# Substitutions in a minibinder designed against a cyanobacterial phycobilisome protein

Target, a phycobilisome protein from Cyanobacteriota (possibly a single domain): MQAELNQLLVKAENRYLQTEELLGFKSYSETLAQRLKIYEFLRDREVVIFQPVADQISVIFPQEKQERLEQVLQQWILILRHSAMAMLLNDSEYLQRRVIDWLSGIVQAHNTQAIDTQVYQLLNTRLNELLSAKAMVFIQPFLEQVKSYLLKP

Starting design, a 71-residue minibinder: MSKKKLKKLLKEARKFDKEEAKNSDNIEVKFLLLFAAGEDKEIDKLGKKVINGKAKASDLKKLIKAIEKAV

The site was largely helical. Binder helix 1 lay along target V47, F50, I77 and L78, among charged residues including E46, E70, R81 and R98. Binder helix 2 met target L36, Y39, M85, L88 and L89, helix 3 reached target F25 and L32, and helix 4 touched target L9.

All structures and outcomes here came from computational prediction, and none was measured in an experiment. Each mutant was compared with its parent, the best design up to that point. Substitutions always refer to the binder.

## 1. A36S+V50L

A36S+V50L scored level with the parent, which was kept. In helix 2, alanine had rested against target Y39, whereas the more polar serine only grazed Y39 and R43. In helix 3, the longer leucine exchanged target F25 for L22. One hydrophobic contact thus replaced another, which may explain the tolerance.

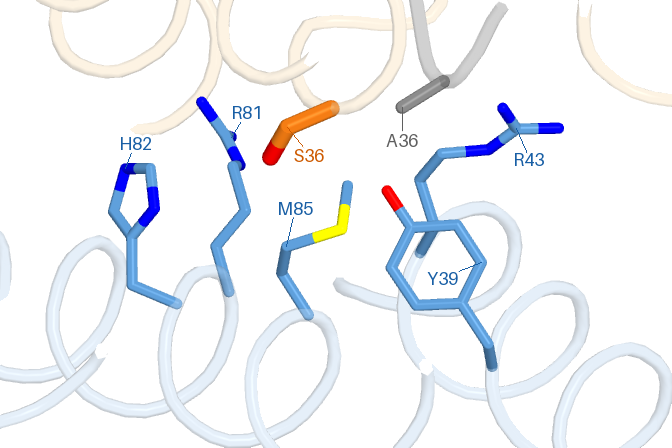
A36S near target Y39, R43 and M85, with the old side chain in gray, the new one in orange and target residues in blue. These views use one predicted model apiece and draw its polar contacts as dashes; some don't hold up in repeat predictions, and the text doesn't count them.

## 2. E20D+V29T

E20D+V29T was predicted to be harmless but brought no gain, so the parent stayed. The shorter aspartate in helix 1 gave up glutamate's packing against target R98 while preserving the salt bridge. Neither valine nor threonine at position 29, in helix 2, touched the target consistently.

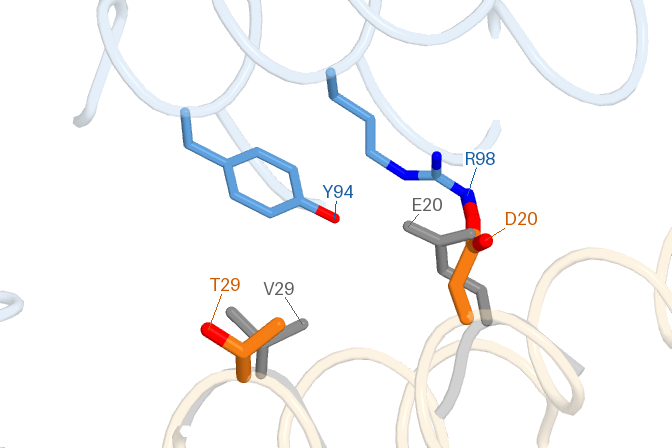
E20D and V29T with target Y94 and R98.

## 3. M1W+E20D

M1W+E20D ranked far worse and was discarded. The binder's terminal methionine had nestled against target A54, E70 and L73, with backbone hydrogen bonds to Q51 and D55. The mutant could not be placed reliably on the target. Because E20D had been tolerated in mutant 2, suspicion fell on tryptophan, whose rigid rings may not fit where flexible methionine did.

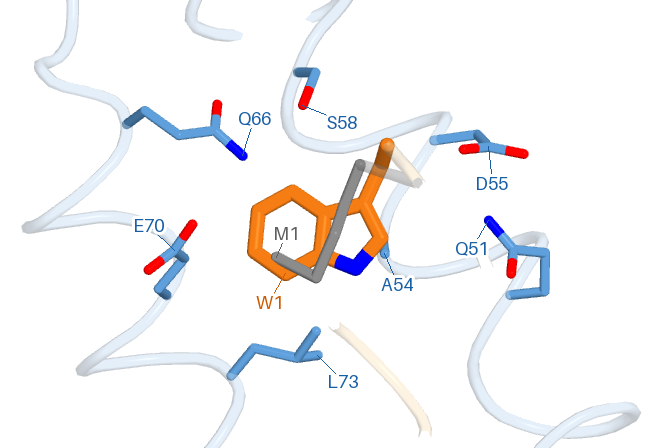
M1W with target Q51, A54, D55, E70 and L73.

## 4. F16M+I64R

With F16M+I64R the ranking was essentially unchanged, and the parent remained. Phenylalanine in helix 1 had contacted target L78, while methionine lay against R81, H82 and M85. In helix 4, arginine traded isoleucine's contact with target L9 for a salt bridge to target E13. The new contacts apparently just offset the old.

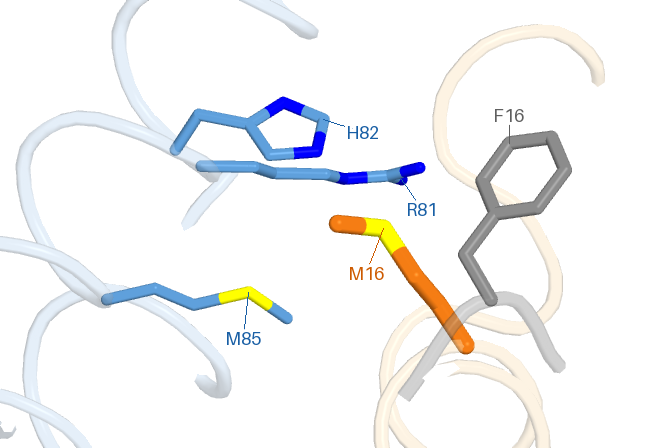
F16M with target R81, H82 and M85, the old binder superimposed on the new pose.

## 5. F35R+A36E

F35R+A36E scored below the parent and was dropped. These helix 2 neighbours had made nonpolar contacts with target L36 and Y39, respectively. No trustworthy binding arrangement emerged for the mutant, so contacts could not explain the result. Placing two charges against a largely hydrophobic surface was a plausible cause.

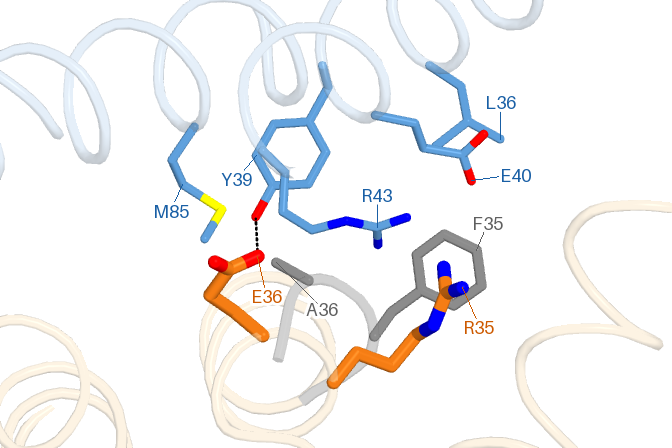
F35R and A36E with target L36, Y39, E40, R43 and M85.

## 6. L10R+V29D

L10R+V29D scored far above the parent and replaced it. Leucine in helix 1 had lain against target E46, V47 and I77. Arginine formed a salt bridge with E46 and a hydrogen bond to the R43 backbone, although it sat near the positive R81. In helix 2, where valine had lacked a stable contact, aspartate paired with both target R97 and R98.

The binder also shifted, and its D17 gained a hydrogen bond to target H82. Better charge matching probably contributed, but the two substitutions could not be credited separately.

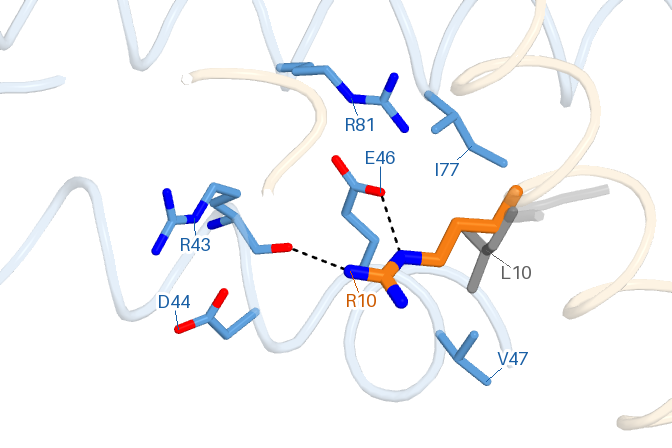
L10R with target R43, E46, V47, I77 and R81.

## 7. L6G+A13G

L6G+A13G ranked far worse than the new parent and was rejected. In helix 1, leucine had covered target V47, F50 and Q51, and alanine had fitted against I77 and L78. The glycines only brushed target V47 and R43, respectively. The binder moved, and its M1 lost contacts with target A54, D55 and E70. Glycine offers no side chain and tends to destabilize helices, and either effect could have mattered.

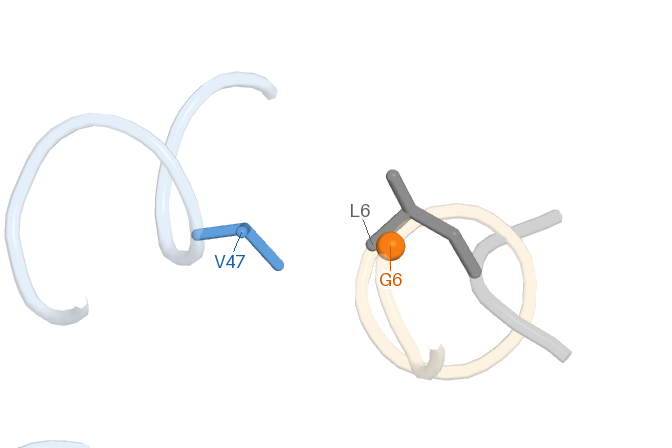
L6G with target V47, the old binder superimposed on the new pose.

## 8. A13V+D29T

A13V+D29T was predicted to be very harmful, so the parent stood. Valine kept alanine's contacts with target I77 and L78 and added Q74, but the backbone hydrogen bond to R81 disappeared. Threonine could not reproduce aspartate's salt bridges to target R97 and R98. The loss may have reflected the missing charge, crowding by the branched valine, or both.

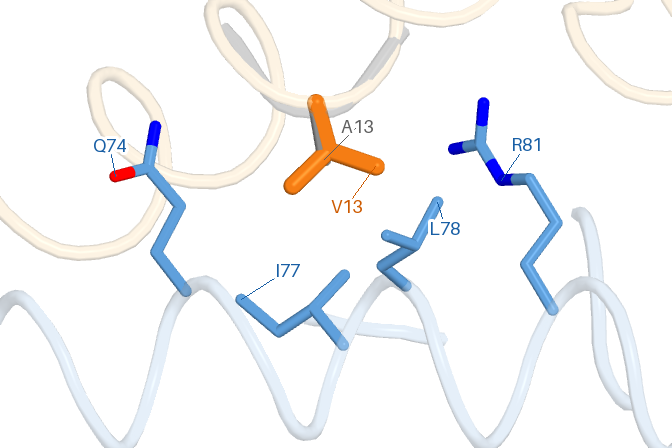
A13V with target Q74, I77, L78 and R81.

## 9. R10A+D29Y

R10A+D29Y ranked worse and was not kept. Alanine gave up arginine's bonds to target E46 and the R43 backbone, leaving only faint contact. Tyrosine leaned against target R98 but could not form aspartate's salt bridges. Binder D17 gained an ion pair with R98, apparently too little to make up for both losses.

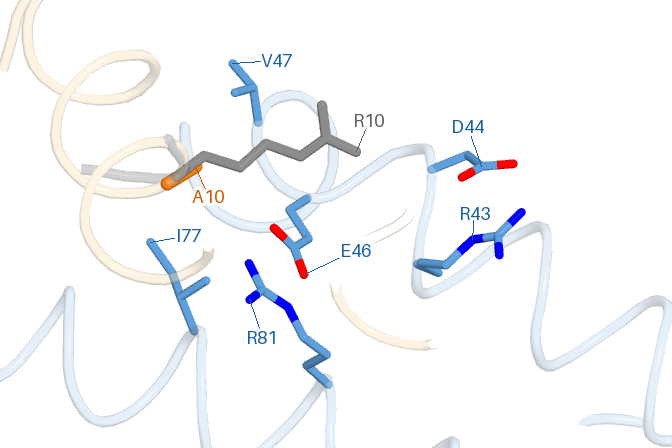
R10A with target R43, E46, I77 and R81.

## 10. F16S+L32D

F16S+L32D scored below the parent, which was retained. Phenylalanine had spanned target L78 and W102, whereas serine scarcely reached L78. In helix 2, leucine had sat against target M85, L89 and Y94; aspartate lost L89 but gained a salt bridge to R97. That ion pair seemingly did not repay the loss of two hydrophobic side chains.

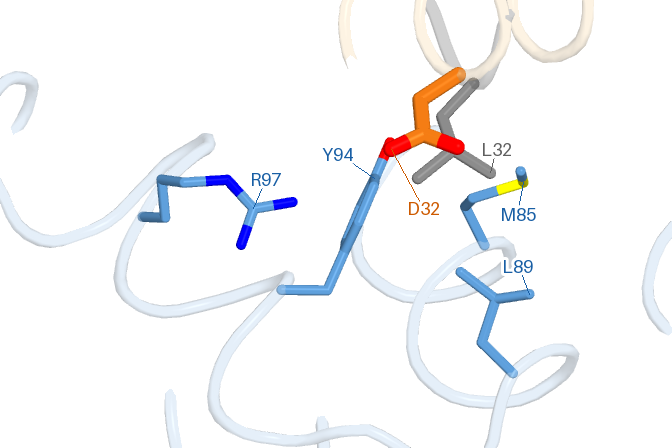
L32D with target M85, L89, Y94 and R97.

## 11. E28G+N52L

E28G+N52L was predicted to be helpful and became the parent. Glutamate in helix 2 had contacted target L23 and hydrogen-bonded to the G24 backbone; glycine instead bonded through its own backbone to target N6. In helix 3, asparagine had hardly reached target L36, while leucine settled against target L32 and L36.

Binder I27 also gained contacts with target L9, V10 and E13, as contacts with target L22 and L23 were lost. Improved hydrophobic packing was a likely reason for the gain, though neither substitution was tested alone.

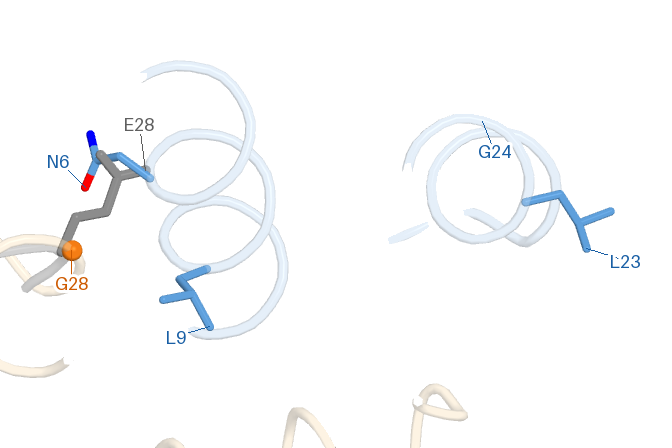
E28G with target N6, L9, L23 and G24.

## 12. D17N+F35L

D17N+F35L scored far below the parent and was set aside. Aspartate in helix 1 had made a salt bridge to target R81 and a hydrogen bond to H82, and the similarly sized but neutral asparagine kept neither. Leucine replaced phenylalanine's packing against target Y39 with a contact to M85, and its backbone hydrogen bond moved from R43 to Y39. The lost charge seemed the likelier cause, although the pair left this open.

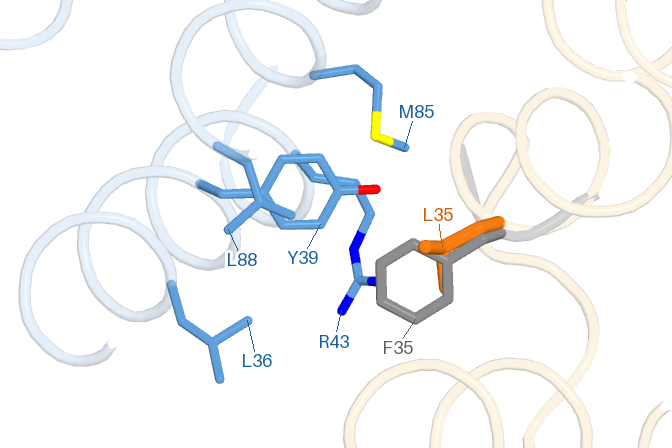
F35L with target L36, Y39, R43, M85 and L88.

## 13. D44K+A55M

D44K+A55M was predicted to be strongly harmful and was not carried forward. Aspartate in helix 3 had paired with target R43, despite the nearby negative E40. Lysine put a positive charge beside that arginine. At loop position 55, alanine had skimmed target L22, whereas methionine made a backbone hydrogen bond with target L17. The binder shifted, and its I27 lost contact with target L9, V10 and E13. Both repulsion and displacement could have contributed.

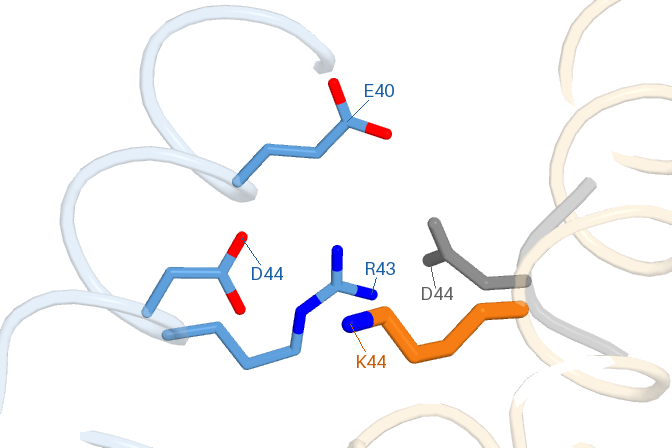
D44K with target E40, R43 and D44.

## 14. E12T+R14W

The helix 1 mutant E12T+R14W ranked far worse, leaving the parent in place. Threonine made fuller contact with target Q74 than glutamate had. Tryptophan removed a positive charge near target R81 but made little contact itself. These local changes did not explain the drop. It may have been indirect, since binder R10 and A13 lost their hydrogen bonds to target R43 and R81, respectively.

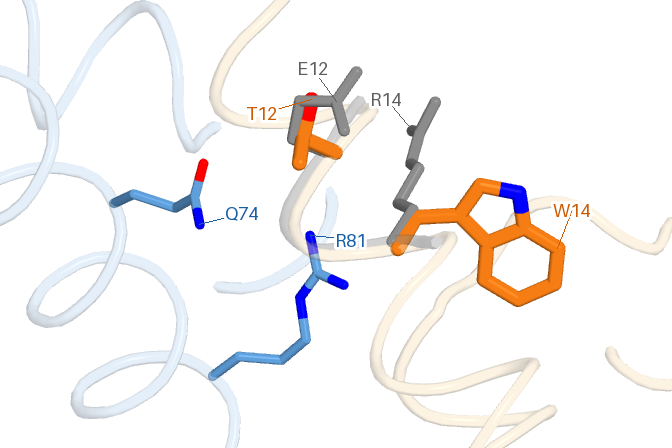
E12T and R14W with target Q74 and R81.

## 15. F16Y+E68M

F16Y+E68M scored about the same as the parent, which stayed. Tyrosine retained phenylalanine's contact with target L78 but not W102. In helix 4, methionine removed a negative charge near target E13 and found no lasting partner. Like methionine earlier, tyrosine appeared to be an adequate large side chain at position 16.

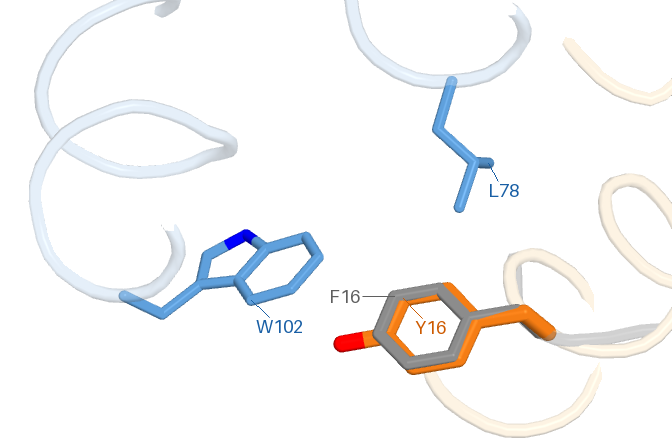
F16Y with target L78 and W102.

## 16. D17P+I27R

D17P+I27R scored far below the parent and was discarded. Proline touched target L78 but lost aspartate's bonds to R81 and H82, and it may have distorted helix 1. In helix 2, isoleucine had fitted against target L9, V10 and E13, while arginine made only glancing contact. Both mutants lacking D17 had now fared much worse, although each carried a second substitution.

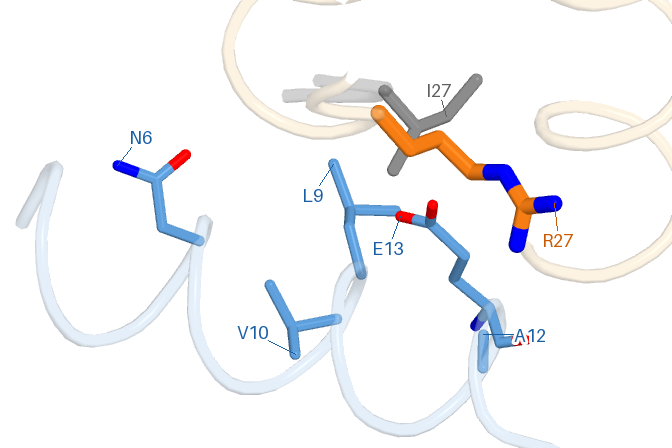
I27R with target N6, L9, V10, A12 and E13.

## 17. L6M+F35L

L6M+F35L was predicted to be neutral, and the parent was kept. Methionine preserved leucine's contacts with target V47, F50 and Q51, as might be expected of a similarly sized hydrophobic residue. Leucine at position 35 again favored target M85 over Y39 for packing, with backbone hydrogen bonds to Y39 and R43. Its tolerance here pointed to D17N as the main liability in mutant 12.

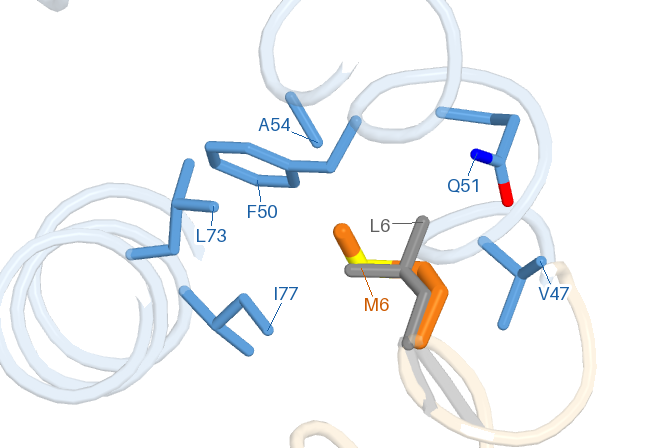
L6M with target V47, F50, Q51, A54, L73 and I77.

## 18. R10T+L33D

R10T+L33D ranked alongside the parent and did not replace it. Threonine lost arginine's bonds to target E46 and the R43 backbone, but binder R14 took over the latter. In helix 2, aspartate turned leucine's contact with target R98 into a salt bridge. Binder D17 also paired with R98, while binder D29 ceased to. R10 was therefore dispensable in this setting, perhaps because other contacts compensated.

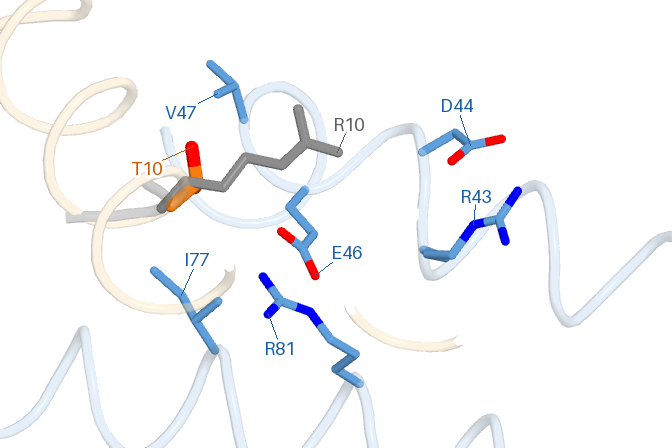
R10T with target R43, E46, V47, I77 and R81.

## The final design and what the predictions favor

The best design was mutant 11, which carried L10R+E28G+V29D+N52L. It ranked far better than the start, and its interface was predicted with confidence.

Final sequence: MSKKKLKKLRKEARKFDKEEAKNSDNIGDKFLLLFAAGEDKEIDKLGKKVILGKAKASDLKKLIKAIEKAV

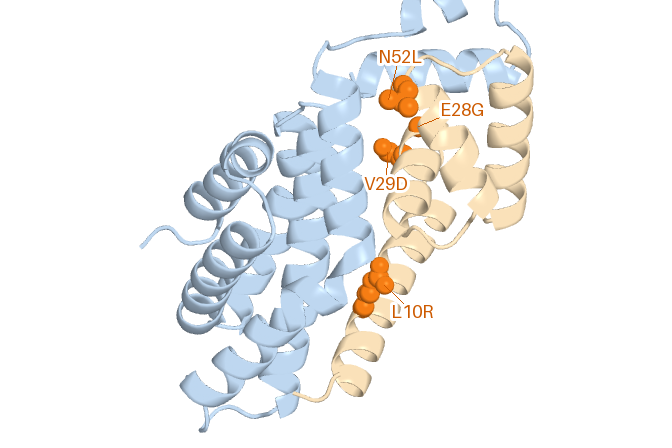
The whole final complex, with the target in pale blue, the binder in pale orange and side chains that differ from the start as orange spheres.

Because substitutions came in pairs, preferences at single positions remained inferences. The predictions favored acidic binder residues facing the target's arginines: D17 at R81 and H82, D29 at R97 and R98, and D44 at R43. Binder R10 suited target E46 but was not essential.

They also favored close nonpolar packing along binder helix 1: methionine at position 1, leucine or methionine at 6 against target V47 and F50, alanine at 13 against target I77 and L78, and a large, mostly nonpolar residue at 16. Elsewhere, the best design used binder I27 against target L9 and V10, binder L32 against target M85, L89 and Y94, and binder L52 against target L32 and L36, with glycine at 28. Position 35 accepted phenylalanine or leucine.

The changes to avoid, on these predictions, were removing the charge at binder 17 or 29, reversing it at 44, and introducing charges at 27, 32, 35 or 36. Tryptophan at 1 or 14, glycine at 6 or 13, and valine at 13 likewise appeared only in mutants that ranked far worse.